Engineer: A loop isoleucine, held between binder helices, marks this site on a T9SS type A sorting domain-containing protein from Cytophagales.

The target is: MKRILTVWIILLAASCKVFAQDGDSLRVQSETPDFFKSIHLFPNPAVEYINVKVDHAKATDIRVTLHNIIGNEMTIETEIIDEHTLRVRVKDFPVGYYLLALRDKNSRHTGTFKFVKR

The starting minibinder is: SNYARLMRRFRRFIREAEKERGPLTPEIFERYMRFMKEVKKEYGDNIPKALLEEIKQLWLKVLDKLEAAQ

The predicted pose of the binder on its target:
């Protein structure tokens, strides 16, 4: 448990220059605000697919996993739409809340985003 | 009971997660996933629906709060 969290922290720390001043904390919020703001999920609610647009990365560098609200990982199909957009087919998933976790393999930034499947 | 024990741990986790400022962190996400893995280990396919509903409601409240804090 602690070793897995350490691996996560190390991956985020590879992007350490994106965190704020050193005066406040030792970075529970070590995720970069610019990366998080650069990710757009639509439509939300989703019906057949959800698009993931990444402003400052190539879609081919983005890895995604999808979990339902109770933590089960979904088997997903992804498709590159353009240089900065991928989409995930959700047509056959039950109605409900989902968590999409993504990682930019180049910058090692990560983010997790909630959306609704309708 | 397992139900009461798991809910006490989850409510503690929720209180800690509610103190976060900003988006859902990888640490909080991983702690939730580990908790749910423990729930599944304890109950197998027979997780009480009441337990899942309580977990879901508390978790969604935290997720909405973190989203609004962005």
């Amino acid at each position: 448990m602690k070793r897995i969290l350490t691996v996560w922290i190390i991956l985020l720390a590879a992007s350490c220059k994106v965190f704020a001043q050193d005066g406040d904390s030792l970075r529970v919020q070590s995720e970069t605000p610019d990366f998080f703001k650069s990710i757009h999920l639509f439509p939300n609610p989703a019906v057949e697919y959800i698009n993931v647009k990444v402003d400052h990365a190539k879609a081919t560098d983005i890895r995604v996993t999808l979990h339902n609200i109770i933590g089960n990982e979904m088997t997903i199909e992804t498709e590159i739409i353009d240089e900065h957009t991928l989409r995930v087919r959700v047509k056959d998933f039950p109605v409900g809340y989902y968590l999409l976790a993504l990682r930019d393999k180049n910058s090692r930034h990560t983010g997790t985003f909630k959306f609704v499947k309708r | 009971s397992n139900y009461a024990r798991l809910m006490r741990r989850f409510r503690r986790f929720i209180r800690e997660a509610e103190k976060e400022r900003g988006p859902l962190t990888p640490e909080i996400f991983e702690r939730y996933m580990r908790f749910m893995k423990e729930v599944k280990k304890e109950y197998g396919d027979n997780i009480p629906k009441a337990l899942l509903e309580e977990i879901k409601q508390l978790w969604l409240k935290v997720l909405d709060k973190l989203e609004a804090a962005q």

Analyst: That is target Ile69, which lies with Ile70 beside strands bearing Leu99, Thr112 and Lys114. The binder faces them with helices 2 and 3 and the loop preceding helix 2. All structures and outcomes here are computed predictions, with no binding measurements behind them. Each variant is compared with its parent, the best binder so far.

Engineer: What does leucine 24 to alanine do in that binder loop?

Analyst: Predicted binding is weaker. Leu24 rests against target Thr112, which alanine may be too short to reach, though the variant cannot be placed reliably.

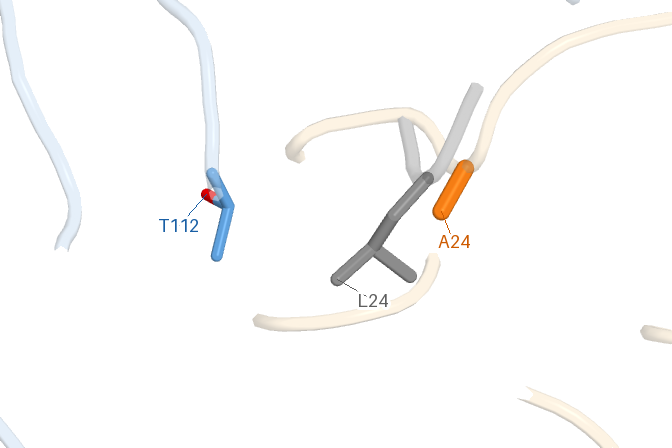
Leucine 24 to alanine near target Thr112, overlaid on the parent's pose, with the old side chain gray, the new orange and target residues blue. In every panel, a dashed line is a polar contact in that particular model; a bond that most other predictions lack is treated as absent in the text.

Engineer: And leucine 24 to serine?

Analyst: It is expected to reduce affinity greatly. The pose is uncertain, but a small polar group probably replaces leucine's packing against target Thr112 poorly.

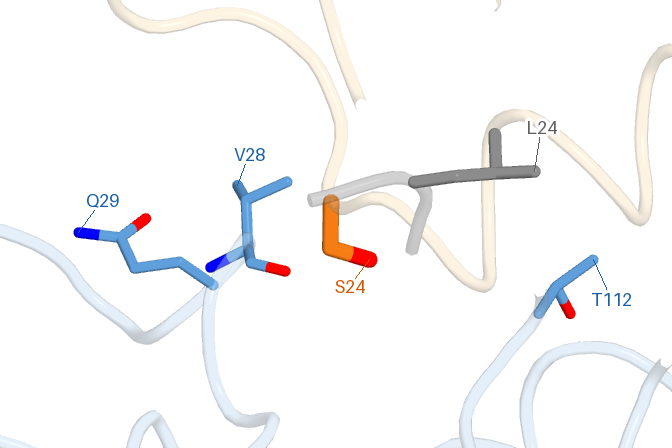
Leucine 24 to serine on the parent's pose, with target Val28, Gln29 and Thr112.

Engineer: Proline 23 to valine, with leucine 52 to arginine?

Analyst: The pair is inferior by the score. In the parent, loop residue Pro23 meets target Phe36, and Leu52 in helix 3 meets target Ile70. No dependable pose emerges, and neither substitution can be blamed alone.

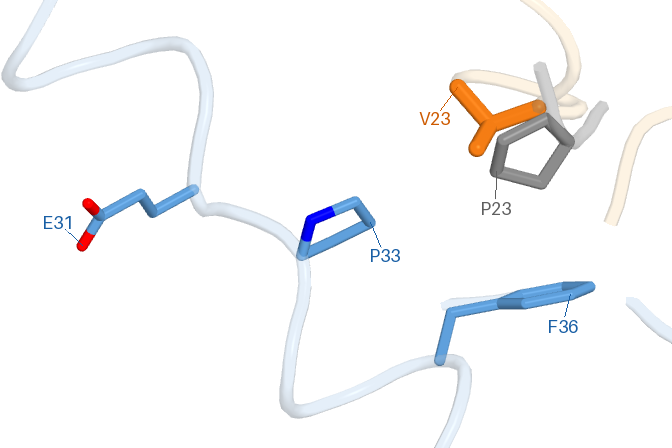
Proline 23 to valine, with target Glu31, Pro33 and Phe36.

Engineer: Leucine 24 to tyrosine, with aspartate 64 to glutamate?

Analyst: Predicted binding is far weaker. Tyrosine puts a hydroxyl-bearing ring where leucine meets target Thr112, while glutamate lengthens a helix 3 side chain that salt-bridges target Lys114. Either could be responsible; the new contacts are unclear.

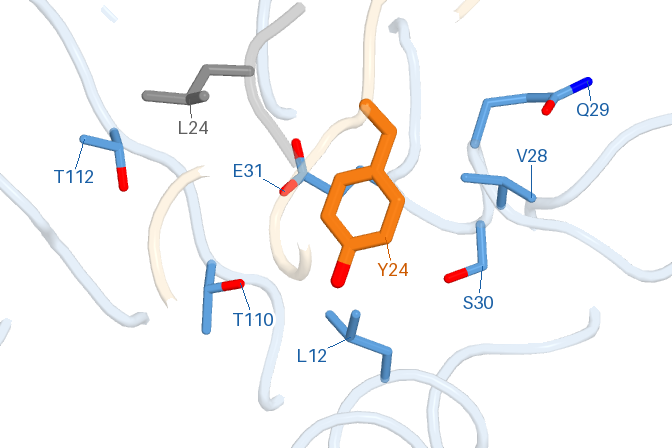
Leucine 24 to tyrosine on the parent's pose, with target residues including Thr110 and Thr112.

Engineer: What about proline 23 to glycine?

Analyst: It is expected to enhance affinity, and becomes the parent. Contacts don't explain this: Gly23 gives up target Phe36, and binder Tyr32 stops packing against target Ile69. Perhaps glycine frees the loop in a way that proline and valine cannot.

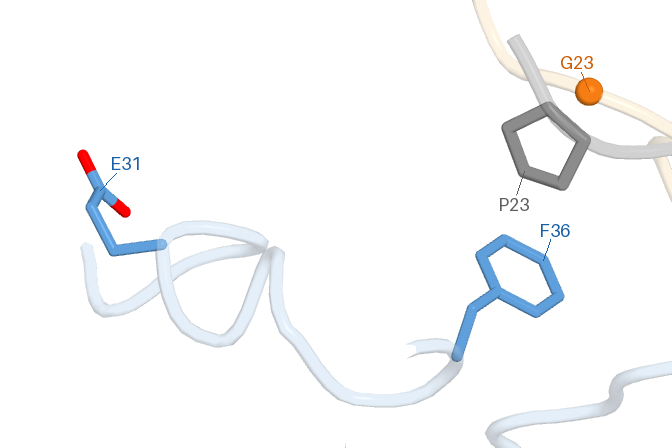
Proline 23 to glycine, with target Glu31 and Phe36.

Engineer: Leucine 6 to glutamate, with leucine 51 to methionine?

Analyst: This is superior by the score, so both carry forward. Neither position, in helices 1 and 3 respectively, touches the target consistently before or after. Binder Lys40 gains a hydrogen bond to the backbone of target Ile70, suggesting an indirect effect of either or both substitutions.

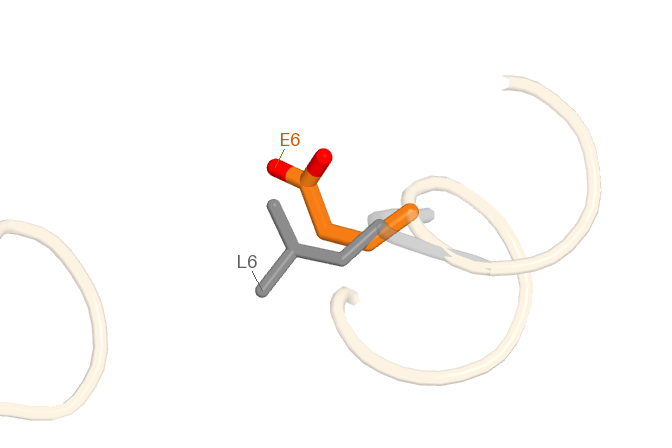
Leucine 6 to glutamate, with no target residue near enough to draw.

Engineer: Phenylalanine 29 to serine and methionine 33 to serine?

Analyst: Predicted binding is much weaker. From helix 2, the parent's Phe29 covers target His67, Leu99, Ala101 and Thr112, and its Met33 meets target His67 and Gly71. Ser29 only grazes Thr112, and Ser33 has no lasting partner, so lost nonpolar packing is the likely cause.

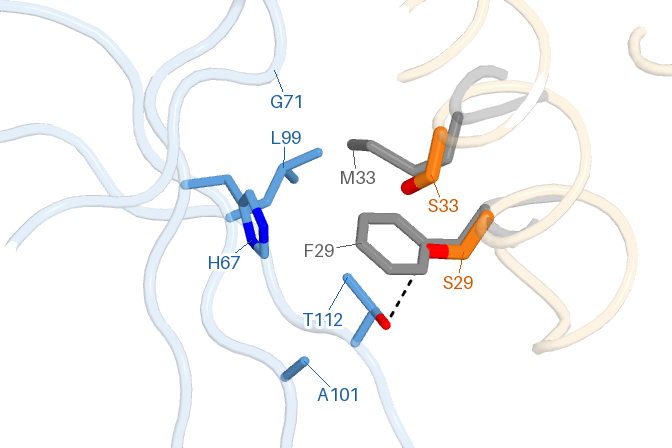
Phenylalanine 29 to serine and methionine 33 to serine, with target His67, Gly71, Leu99, Ala101 and Thr112.

Engineer: How does leucine 24 to valine fare?

Analyst: It is expected to reduce affinity. Valine keeps leucine's contact with target Thr112, but the binder moves, possibly to accommodate the shorter, branched side chain.

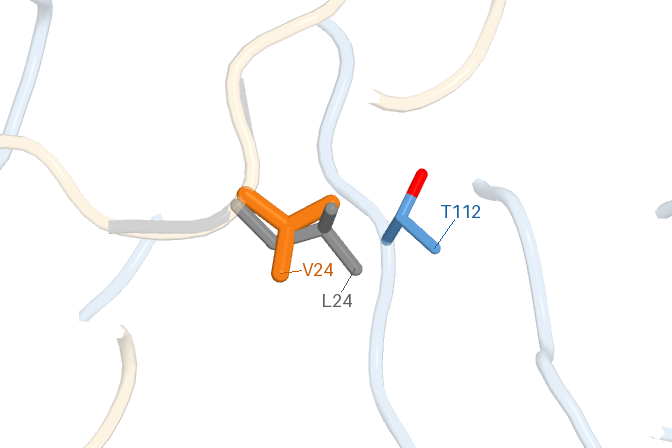
Leucine 24 to valine near target Thr112, with the parent overlaid on the new pose.

Engineer: Glutamate 67 to arginine?

Analyst: That is far inferior by the score. Glu67 in helix 3 forms a salt bridge with target Lys114, whereas arginine merely brushes target Phe113. Reversing the charge removes the pairing and may repel the lysine.

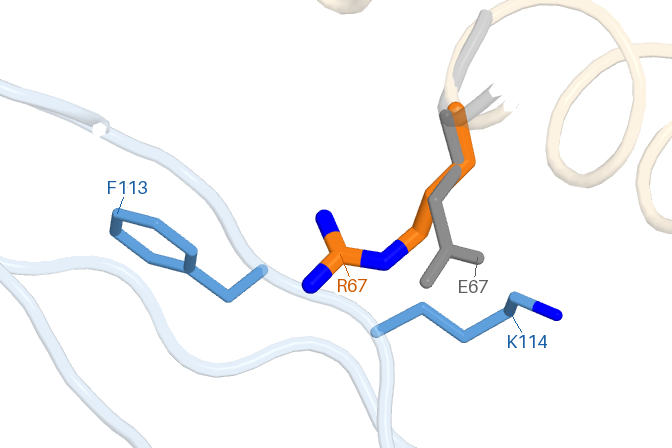
Glutamate 67 to arginine, with target Phe113 and Lys114.

Engineer: Phenylalanine 29 to isoleucine, with tyrosine 32 to phenylalanine?

Analyst: Together they are expected to reduce affinity sharply. Helix 2 loses the ring lying over the target's strands, and the hydroxyl of Tyr32, which in the parent hydrogen-bonds to the backbone of target Ile69. The pose is unresolved, and this variant cannot separate the effects.

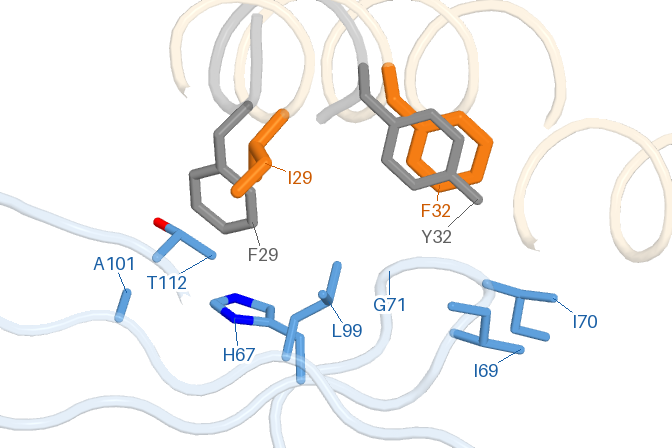
Phenylalanine 29 to isoleucine and tyrosine 32 to phenylalanine on the parent's pose, with target residues including His67, Ile69 and Leu99.

Engineer: Leucine 24 to threonine, with tryptophan 59 to isoleucine?

Analyst: Predicted binding is far weaker. The binder shifts, and Thr24 loses hold of target Thr112. In helix 3, Trp59 spans target Ile69 and Leu99, while isoleucine reaches only Ile69. Both losses may matter.

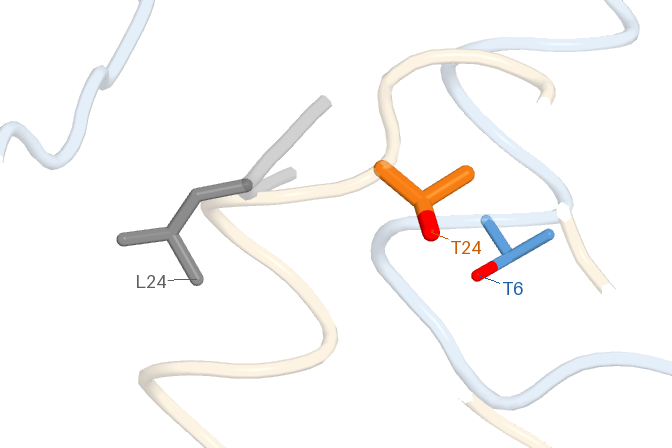
Leucine 24 to threonine near target Thr6, with the parent overlaid on the new pose.

Engineer: And leucine 24 to threonine alone?

Analyst: It is far inferior by the score, even with Trp59 intact. No trustworthy pose remains. Since the similarly shaped valine costs less, threonine's polarity probably suits the contact with target Thr112 badly.

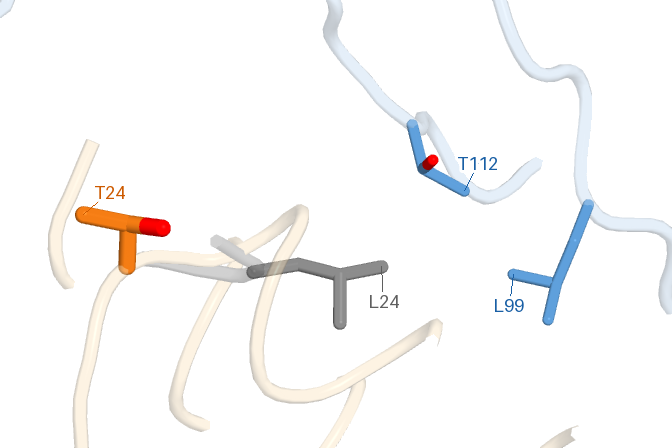
Leucine 24 to threonine on the parent's pose, with target Leu99 and Thr112.

Engineer: Tyrosine 32 to phenylalanine alone?

Analyst: It is expected to reduce affinity greatly. Removing just the hydroxyl leaves the binder's placement in doubt, suggesting that its hydrogen bond to the backbone of target Ile69 is an anchor.

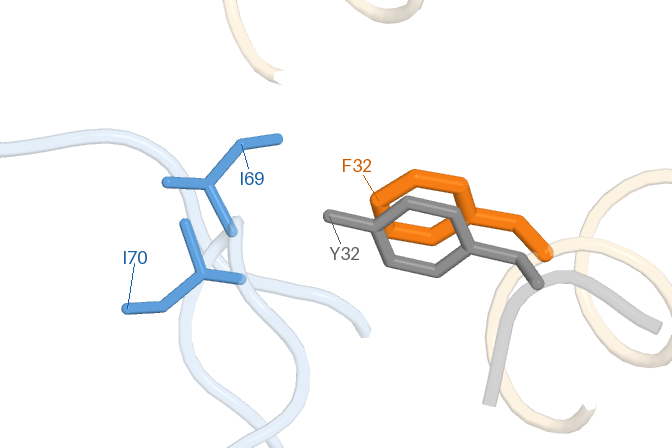
Tyrosine 32 to phenylalanine, with target Ile69 and Ile70.

Engineer: What about leucine 24 to phenylalanine?

Analyst: Predicted binding is far stronger, making this the parent. Where leucine meets only target Thr112, Phe24 also reaches Leu99 and Phe113. Binder Phe24 and Thr25 gain backbone hydrogen bonds to Thr112, binder Pro26 settles against it, and binder Tyr32 now touches Leu99. The large nonpolar ring seems to seat the loop along the target's strand. Tyrosine's different result could reflect its hydroxyl or the accompanying Glu64.

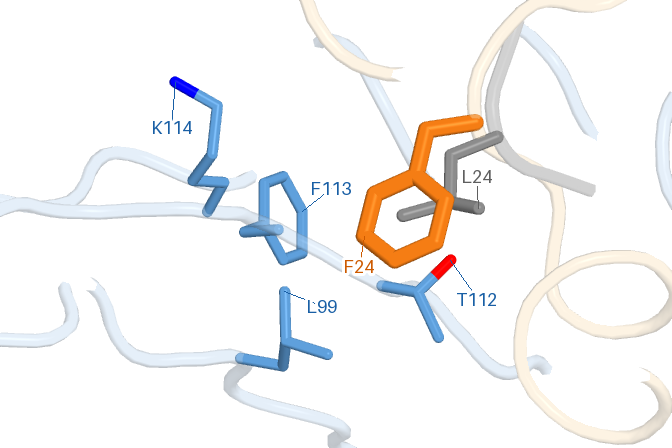
Leucine 24 to phenylalanine near target Leu99, Thr112, Phe113 and Lys114, with the parent overlaid on the new pose.

Engineer: Leucine 60 to methionine, with leucine 63 to valine?

Analyst: The variant is far inferior by the score. These helix 3 positions keep their target partners, Ile69 and Tyr97 for Met60 and Lys114 for Val63. Met60 also reaches Lys114, binder Glu67 hydrogen-bonds to that lysine's backbone, and binder Phe29 gains target His67. However, the binder moves and its Thr25 loses the backbone bond to target Thr112, which may outweigh the additions.

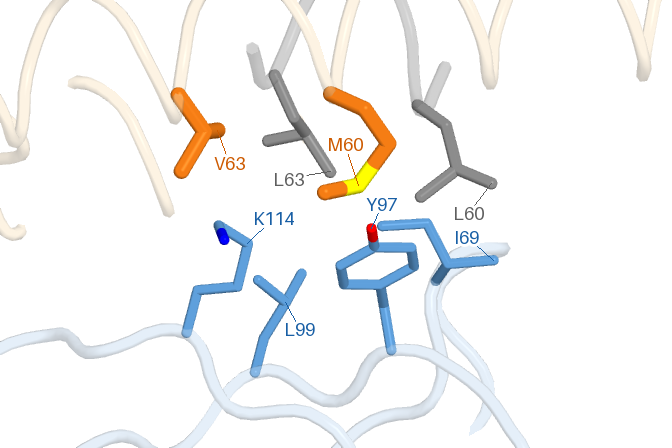
Leucine 60 to methionine and leucine 63 to valine, with target Ile69, Tyr97, Leu99 and Lys114.

Engineer: Threonine 25 to histidine, with phenylalanine 29 to arginine?

Analyst: Predicted binding is much weaker. His25 loses the backbone bond to target Thr112 and only skims target Leu26 and Gln29. Arg29 keeps target Ala101 and Thr112, hydrogen-bonding to the latter, but leaves Leu99, which binder Leu63 now touches. Binder Phe24 loses its Thr112 bond and Phe113 contact, and binder Pro26 leaves target Thr110. Together the substitutions apparently unseat the loop.

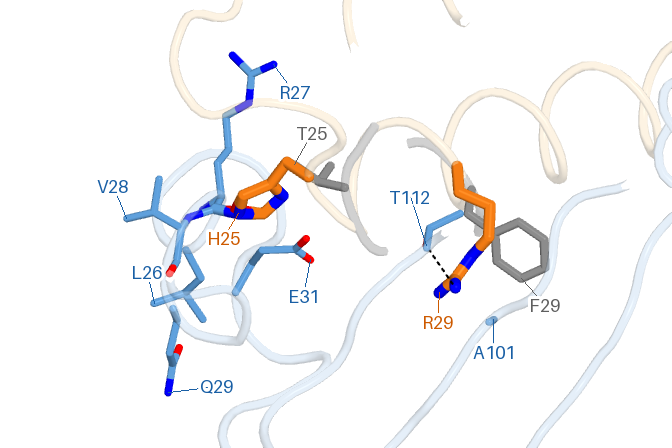
Threonine 25 to histidine and phenylalanine 29 to arginine, with target residues including Leu26, Gln29, Ala101 and Thr112.

Engineer: Lysine 41 to glutamate?

Analyst: Predicted binding is essentially unchanged, and the parent stays. Neither residue at this helix 2 position engages the target steadily, which probably makes the charge reversal tolerable.

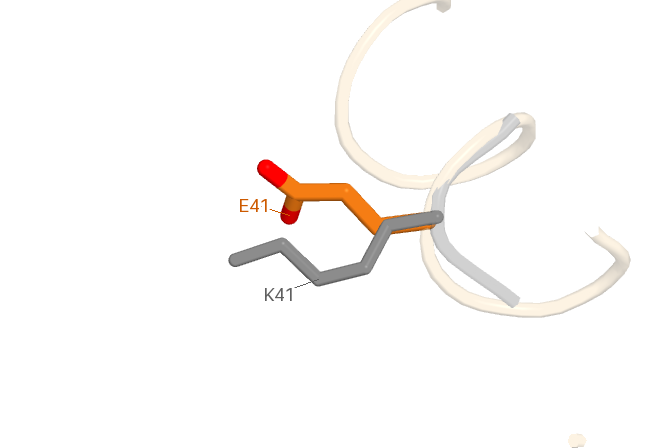
Lysine 41 to glutamate, with no target residue near enough to draw.

Engineer: Arginine 31 to lysine?

Analyst: It is comparable by the score and is not kept. This helix 2 position remains positive, with no persistent target contact either way.

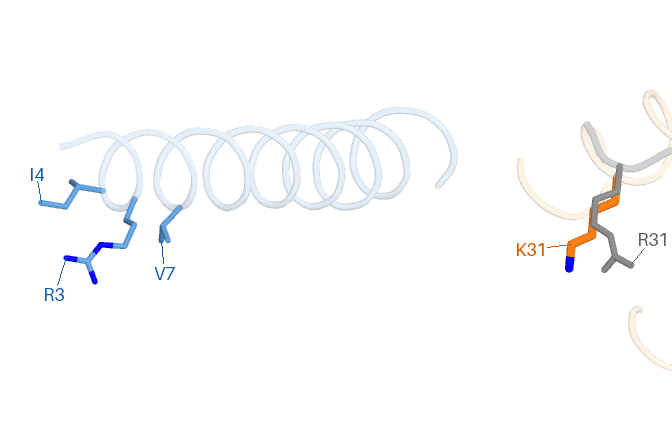
Arginine 31 to lysine, with target Arg3, Ile4 and Val7.

Engineer: Which design is best overall?

Analyst: The one combining leucine 6 to glutamate, proline 23 to glycine, leucine 24 to phenylalanine and leucine 51 to methionine. Its interface is confidently modelled, and its predicted binding is far stronger than the starting design's.

Its sequence is: SNYAREMRRFRRFIREAEKERGGFTPEIFERYMRFMKEVKKEYGDNIPKAMLEEIKQLWLKVLDKLEAAQ

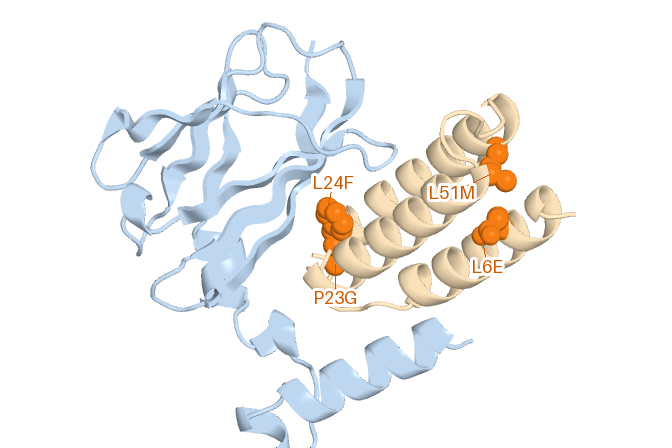
The final complex, with the target pale blue, the binder pale orange and side chains differing from the start as orange spheres.

Engineer: So what does this target want from a binder?

Analyst: The predictions favor a large nonpolar ring at binder position 24, with glycine before it and the loop backbone hydrogen-bonded to target Thr112. In helix 2, they favor bulky nonpolar Phe29 and Met33, tested here only in combinations, and the Tyr32 hydroxyl reaching the backbone of target Ile69. Binder Met36, Leu52, Trp59 and Leu60 supply nonpolar surface around target Ile69 and Ile70, while binder Lys40 hydrogen-bonds to that loop. Acidic Asp64 and Glu67 on the binder pair with target Lys114.

They argue against small or polar residues at binder position 24, removing the hydroxyl at 32, positive charge at 67, and substitutions that pull the loop off target Thr112, even when these add contacts elsewhere.